Scientist: The target is a group II intron maturase-specific domain-containing protein from Pseudomonadota: MNVGSKGMAYPHINPCDKAVKKVKTRISEITARNQTWRPLDEVVRDMNRTLRGWSEYFHFRNSSAVFLKVKRFAEERLRIHLRKRYKVTNWKSAMIQFPRCVLYEKHGLYKLSTIAGWKMAHAST

The starting design is a 64-residue minibinder: MKKIKNKKEFGKWLHKAQFGKEPSEEEAKVYEEFVKDMMEFMEEEDLEDYEKFYEEDIEKEKNQ

The predicted pose of the binder on its target:
């Protein structure tokens, strides 16, 4: 009796959930602990390619809440990677060294569109 | 593959660590879900690092 709104046998019922999980998985792979040997600019470039591609495919299919979740996820993954790369073992140092502005301004992380930015791009009707 | 048992408190701790202030009730709910999401994708060593950071901070507060 679990046929309700899900409508069995339709594999594309939750494409946004799969795509969100896929982008998180890819970002996690790019920023994994075994990737600290790579030049940081290449790691960030790969993250940006992934985030930008996901954003362009999904901006018309996702809510701003989903974009914010992916944004926070990517930010924290980069923090994890940076702390490993720079061998930061003290939590106060870890929190001071990698605020959001450092991720975007110093390291060039792609900033996912806010709901205001997304709507302005589409408001030109 | 340790799990942080109190994800609500861990989320509030993480928010304070990132933003320098206690979260609002709404922010705390968002960060509880955020930590659950992050932990699903963390490697075992990443979880251990966060648990170590959290425990170190809590231990300092107990020595007040």
């Amino acid at each position: 009796m679990n046929v309700g709104s899900k409508g069995m046998a339709y594999p594309h019922i939750n494409p946004c959930d799969k795509a969100v999980k896929k982008v998180k998985t890819r970002i996690s792979e790019i920023t994994a602990r075994n990737q600290t040997w790579r030049p940081l600019d290449e790691v960030v470039r790969d993250m940006n390619r992934t985030l930008r591609g996901w954003s362009e495919y999904f901006h018309f299919r996702n809510s701003s809440a989903v974009f914010l979740k992916v944004k926070r996820f990517a930010e924290e993954r980069l923090r994890i990677h940076l702390r490993k790369r720079y061998k930061v073992t003290n939590w106060k140092s870890a929190m001071i060294q990698f605020p959001r502005c450092v991720l975007y301004e110093k390291h060039g992380l792609y900033k996912l569109s806010t709901i205001a930015g997304w709507k302005m791009a589409h408001a030109s009707t | 593959m340790k799990k942080i048992k109190n994800k609500k408190e861990f989320g509030k701790w993480l928010h304070k660590a990132q933003f320098g202030k206690e979260p609002s009730e709404e922010e705390a709910k968002v960060y509880e879900e955020f930590v659950k999401d992050m932990m699903e994708f963390m490697e075992e060593e990443d979880l251990e690092d966060y648990e170590k950071f959290y425990e170190e901070d809590i231990e300092k507060e107990k020595n007040q």

Where does it sit?

Colleague: On a mostly helical target surface, where lysines and arginines surround Phe73, Glu76, Ile80 and Trp91. Every structure and binding effect here is computed, not measured. Each design modifies the template, the best so far, and its mutations carry forward only if it improves on that.

Scientist: What about E45Y with D57I? Glu45 lies against target Arg33, and Asp57 against target Trp91.

Colleague: That is a poorer predicted binder. Tyr45 still meets Arg33, but Ile57 has no steady partner, and two hydrogen bonds to target Glu76 disappear. Removing two acids may suit this basic surface badly.

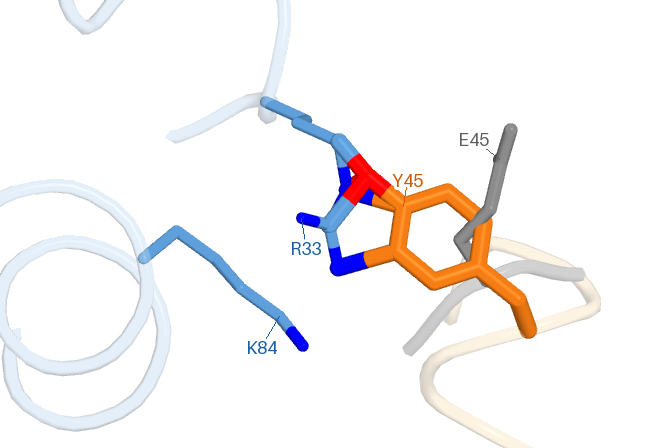
E45Y near target Arg33 and Lys84, with the old side chain gray, the new one orange and target residues blue. These views use one predicted model apiece and draw its polar contacts as dashes; a bond that most other predictions lack is treated as absent in the text.

Scientist: And M38G with F53L? Met38 touches target Glu76, while Phe53 covers target Arg83, Thr89, Asn90 and Trp91.

Colleague: A large predicted loss. The binder cannot be placed reliably, so there are no contacts to interpret. Glycine may loosen the second helix, and leucine offers less surface than phenylalanine.

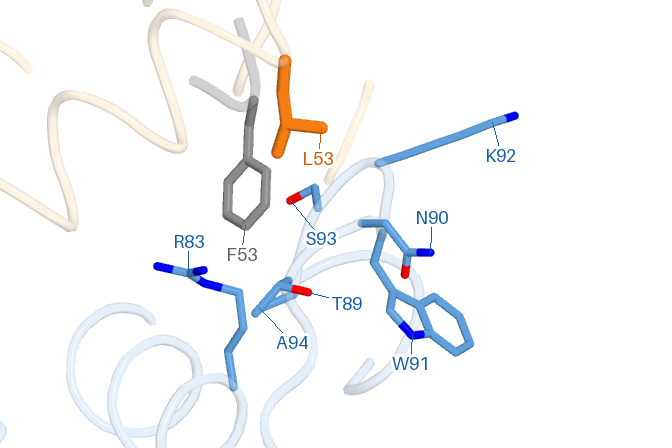
F53L near target Arg83, Asn90 and Trp91.

Scientist: Gln18 hydrogen-bonds to target Glu76, which Met38 also touches. What do Q18K and M38W do?

Colleague: The design is expected to be a much weaker binder. Lys18 forms a salt bridge with Glu76 but sits near target Arg79, and Trp38 contacts target Glu76 and Ile80. Charge repulsion or crowding could outweigh those additions.

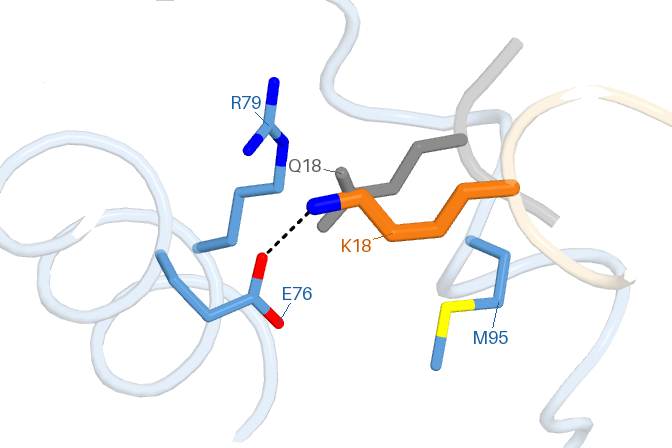
Q18K near target Glu76, Arg79 and Met95.

Scientist: How about L14A with F19Y? Leu14 grazes target Glu76, and Phe19 rests on target Arg100.

Colleague: The pair is predicted to be strongly deleterious. Tyr19 keeps Arg100 and hydrogen-bonds to target Glu75, but Ala14 makes no lasting contact, and binder Tyr50 loses target Ile80 and Arg83. Shrinking residue 14 may leave a cavity.

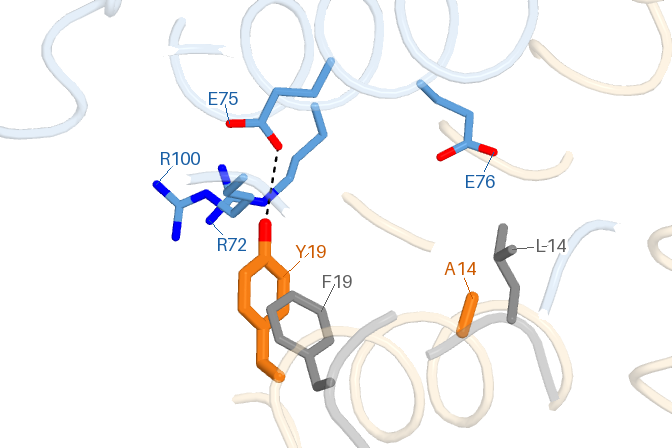
F19Y and L14A near target Arg72, Glu75, Glu76 and Arg100.

Scientist: And L14F with M42F? Leu14 grazes target Glu76, and Met42, in a loop, brushes target Arg77 and Ile80.

Colleague: A predicted gain, and this becomes the template. Phe14 lies against target Glu76 and Trp91, and Phe42 against target Phe73, Glu76, Arg77 and Ile80. The rings probably fill loosely occupied space, though neither can be credited alone.

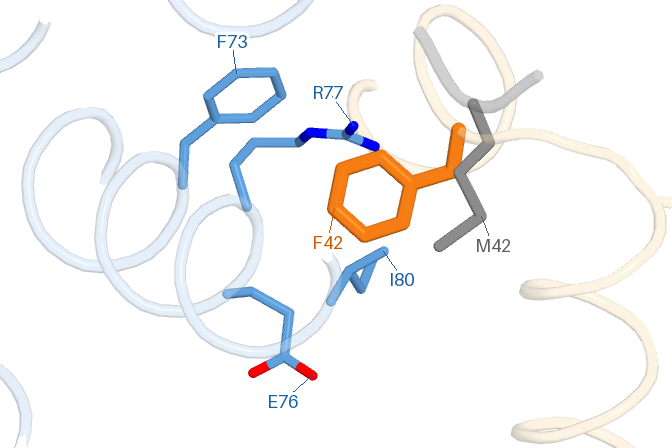
M42F near target Phe73, Glu76, Arg77 and Ile80.

Scientist: What of A17V with F34D? Ala17 skims target Trp91 and Met95, while Phe34 contacts target Arg72, Phe73 and Glu76.

Colleague: It is a far poorer predicted binder. Val17 meets Trp91 and Asp34 pairs with Arg72, but binder Tyr31 loses its hydrogen bond to that arginine. A salt bridge seems a poor substitute for nonpolar packing here, especially near acidic Glu76.

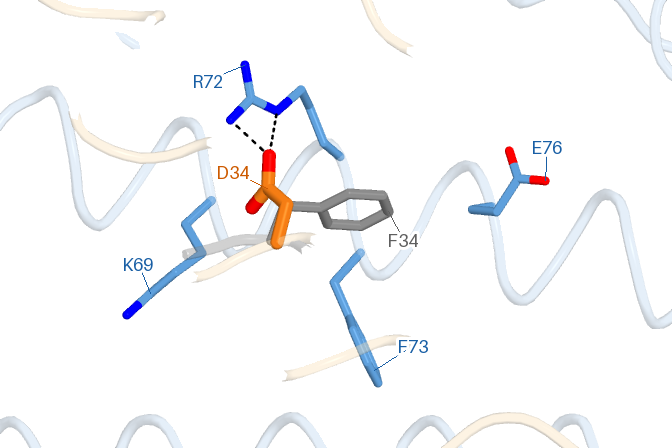
F34D near target Arg72, Phe73 and Glu76.

Scientist: Take F41L with Y50F. Phe41 touches target Lys24, Thr25 and Phe73. Tyr50 touches target Glu76, Ile80 and Trp91, hydrogen-bonding to the glutamate.

Colleague: The predicted loss is large. Leu41 no longer reaches Thr25, and Phe50 keeps Ile80 and Trp91 but lacks the hydroxyl that bonded to Glu76. Either change could be responsible.

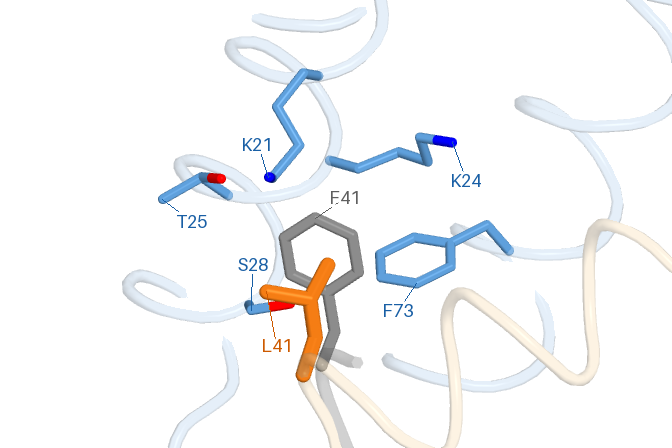
F41L near target Lys24, Thr25 and Phe73.

Scientist: And F19M with F53V? Phe19 lies against target Arg72 and Arg100, and Phe53 against target Asn90, Trp91 and Lys92.

Colleague: That is expected to be a much weaker binder. It shifts on the target, Met19 has no stable contact, and Val53 retains only Trp91. The larger side chains probably help hold it in place.

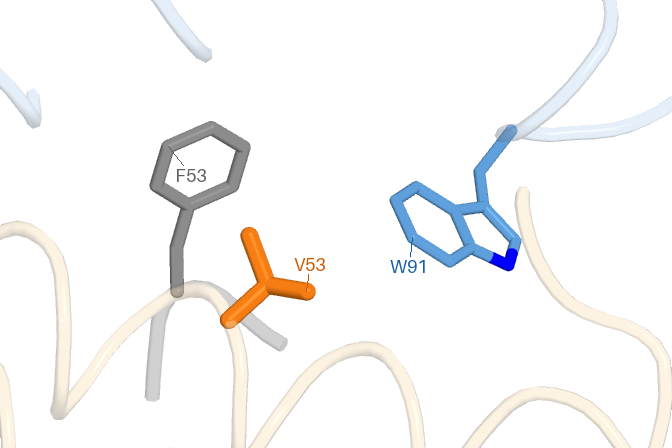
F53V near target Trp91, with the earlier binder overlaid on the new pose.

Scientist: What about F34L with F41Y? Phe34 contacts target Arg72, Phe73 and Glu76, and Phe41 target Lys24, Thr25 and Phe73.

Colleague: This is a better predicted binder, so both mutations join the template. Leu34 keeps Arg72 and Phe73, and Tyr41 keeps all three partners. Binder Asp37 gains a salt bridge to target Lys69, and binder Asp49 reaches target Trp91. The benefit may come from neighbors settling differently.

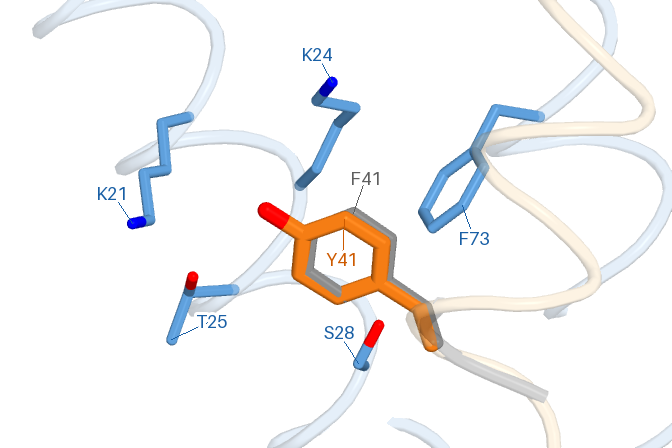
F41Y near target Lys24, Thr25 and Phe73.

Scientist: Then Y41I with E43K? Tyr41 has those three partners, and Glu43 forms a salt bridge with target Arg33.

Colleague: They are predicted to be strongly deleterious. Ile41 touches target Lys21 and Phe73, Lys43 has no steady partner, and salt bridges to target Arg83 and Lys84 also go. Reversing a charge beside arginine is a plausible cause, as is reduced packing at 41.

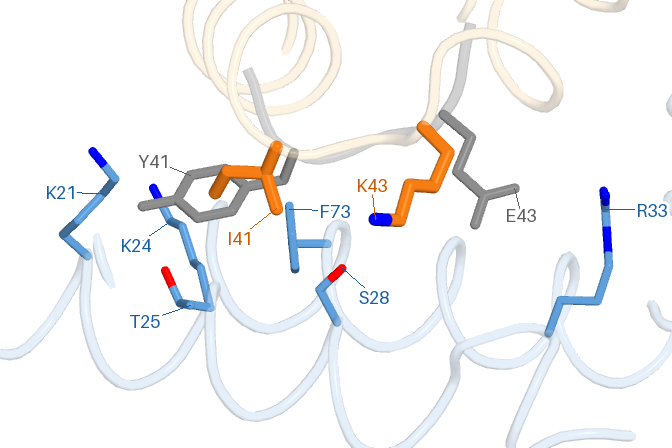
Y41I and E43K near target Lys21, Lys24, Arg33 and Phe73.

Scientist: How do A17Q and K36L fare? Ala17 skims target Trp91 and Met95, and Lys36 has no regular target contact.

Colleague: They are predicted to be neutral, so the template stays. Gln17 rests against both residues and hydrogen-bonds to target Lys92, while Leu36 remains uninvolved. The added contacts bring no evident benefit.

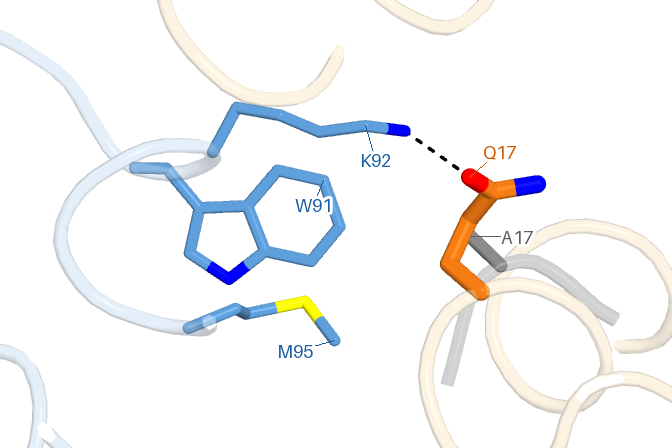
A17Q near target Trp91, Lys92 and Met95.

Scientist: And Y31W with Y50W? These tyrosines hydrogen-bond to target Arg72 and Glu76, respectively.

Colleague: A predicted loss. Trp31 still lies against Arg72, and Trp50 against target Ile80 and Trp91, but both hydrogen bonds vanish. Bigger rings apparently do not make up for well-placed hydroxyls.

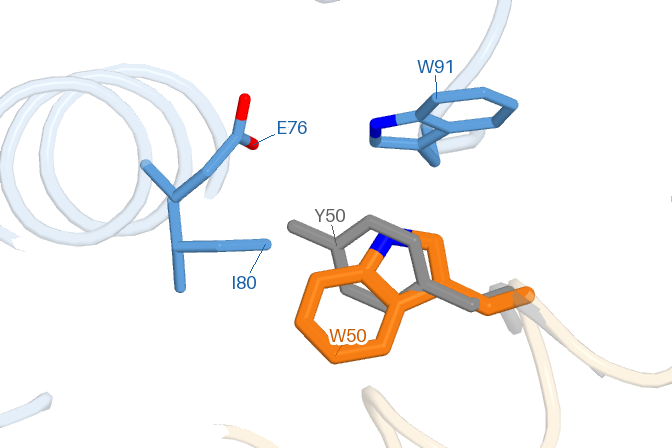
Y50W near target Glu76, Ile80 and Trp91.

Scientist: What of E33D with Y41E? Glu33 brushes target Lys69, and Tyr41 covers target Lys24, Thr25 and Phe73.

Colleague: Predicted binding is about the same, and the template stands. Asp33 still brushes Lys69. Glu41 keeps all three partners, hydrogen-bonds to Thr25 and pairs with target Lys21, which may compensate for the missing ring.

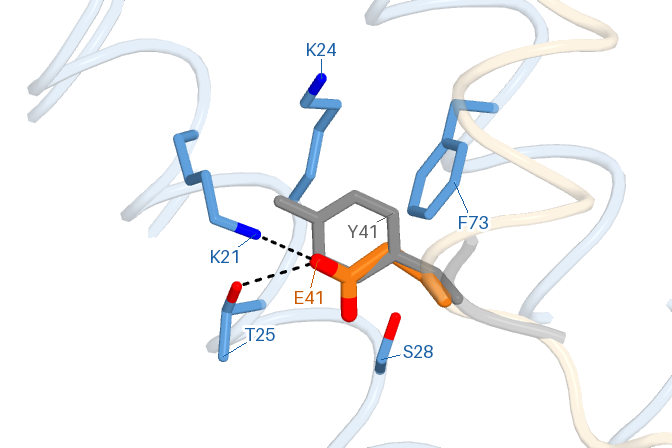
Y41E near target Lys21, Lys24, Thr25 and Phe73.

Scientist: Consider F14L with F19M. Phe14 touches target Glu76 and Trp91, and Phe19 target Arg72 and Arg100.

Colleague: That is a far poorer predicted binder, with no dependable placement on the target. I can only infer that one or both rings help anchor the first helix.

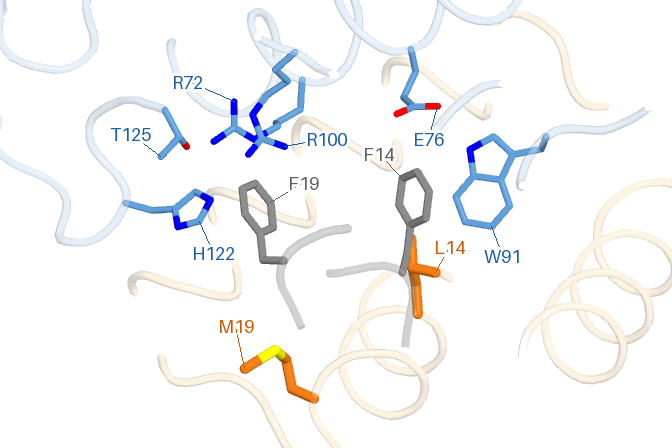
F19M and F14L overlaid on the earlier pose, near target Arg72, Glu76, Trp91 and Arg100.

Scientist: And F19Y with E33W? Phe19 contacts those two arginines, and Glu33 just reaches target Lys69.

Colleague: It is expected to be a weaker binder. Tyr19 hydrogen-bonds to both arginines but lies against only Arg100, and Trp33 meets target Ala65 and Lys69. These contacts do not readily explain the result.

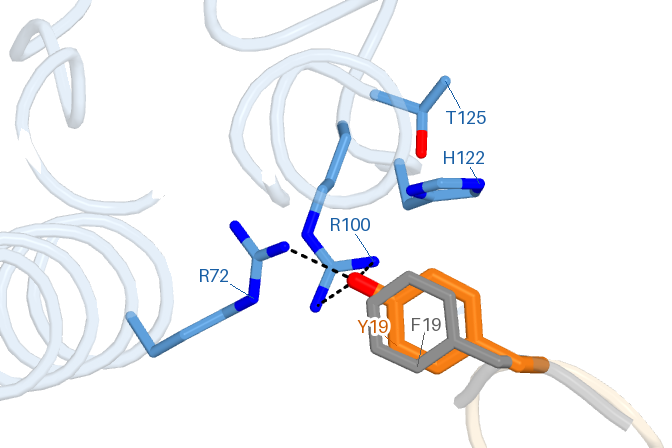
F19Y near target Arg72 and Arg100.

Scientist: How about E27K with F53M? Glu27 has no steady partner, and Phe53 covers target Asn90, Trp91 and Lys92.

Colleague: The pair is predicted to be neutral and is not kept. Lys27 grazes target Leu68, and Met53 retains all three contacts, probably because it is long and flexible enough to span them.

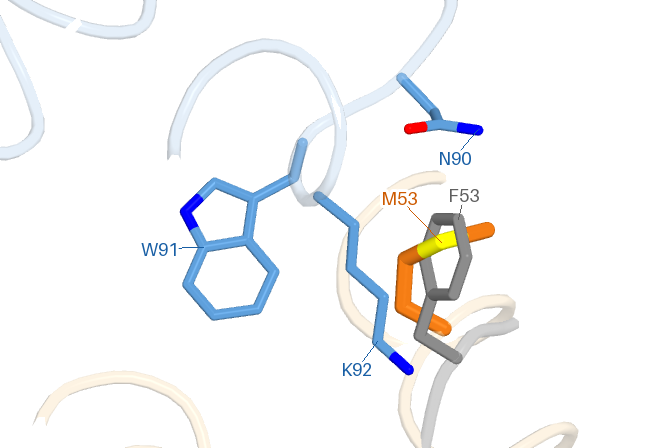
F53M near target Asn90, Trp91 and Lys92.

Scientist: And F14W with F42K? Phe14 touches target Glu76 and Trp91, and Phe42 target Phe73, Glu76, Arg77 and Ile80.

Colleague: A large predicted loss. The binder sits differently, with Trp14 against target Arg72 and Glu76, and Lys42 lacking a stable contact. Lysine likely suits the partly nonpolar patch beside Arg77 badly, though tryptophan's bulk may also matter.

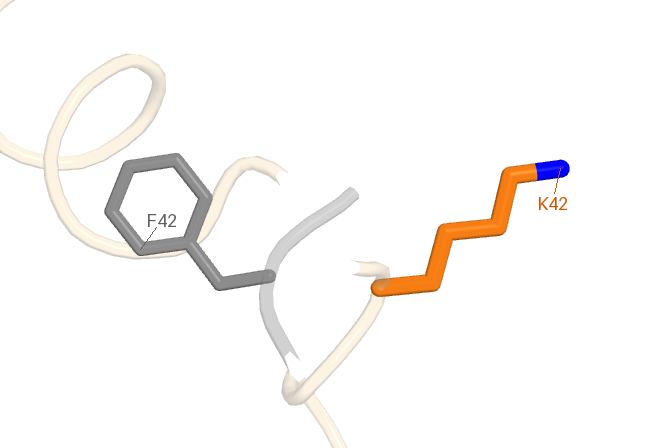
F42K, with the earlier binder overlaid on the new pose and no target residue near enough to draw.

Scientist: What about D37N with D46E? Asp37 forms salt bridges with target Lys24 and Lys69, and Asp46 with target Arg83 and Lys84.

Colleague: They are predicted to be strongly deleterious. Asn37 hydrogen-bonds to Lys24 and Glu46 pairs with target Arg77, but all four original bridges are gone. Charge at 37, length at 46, or both seem to matter.

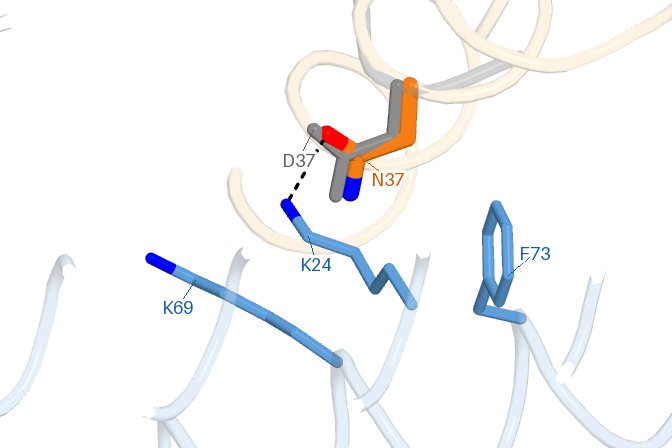
D37N near target Lys24, Lys69 and Phe73.

Scientist: And V30D with Y50F? Val30 rests on target Ala65, Leu68 and Lys69, and Tyr50 hydrogen-bonds to target Glu76.

Colleague: That is expected to be a much weaker binder. Asp30 keeps only Leu68, Phe50 loses the hydrogen bond, and binder Asp37 parts from Lys69. The cost may lie in placing charge against nonpolar residues or in the missing hydroxyl.

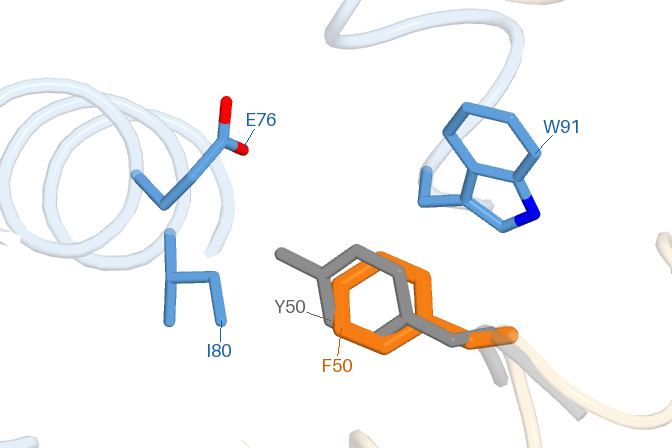
Y50F near target Glu76, Ile80 and Trp91.

Scientist: Which design comes out best?

Colleague: The one carrying L14F, F34L, F41Y and M42F, a far better predicted binder than the start, with a confidently modelled interface: MKKIKNKKEFGKWFHKAQFGKEPSEEEAKVYEELVKDMMEYFEEEDLEDYEKFYEEDIEKEKNQ

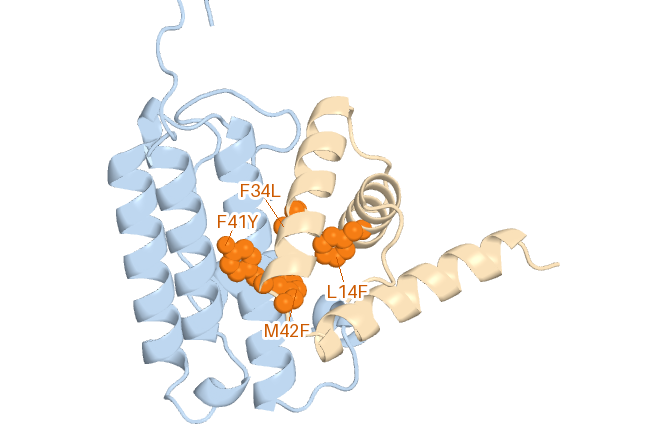
The final complex, with the target pale blue, the binder pale orange and side chains that differ from the start as orange spheres.

Scientist: So what does this target want from a binder?

Colleague: The mutations come in pairs, so individual preferences are inferences. The predictions favor phenylalanine at binder positions 14 and 42, around target Glu76, and at 19, against target Arg72 and Arg100. They favor nonpolar Val30 and Leu34, and tyrosines at 31 and 50 that hydrogen-bond to target Arg72 and Glu76. Binder Asp37, Glu43 and Asp46 complement the surrounding positive charges. Position 41 accepts an aromatic ring or glutamate, and 53 phenylalanine or methionine.

The predictions disfavor designs that put charge at 30, 34 or 42, lysine at 18 or 43, or branched aliphatic residues at 41 or 53, and those that remove the interface acids or replace Phe19 or Tyr50. Extra contacts alone do not ensure a predicted gain.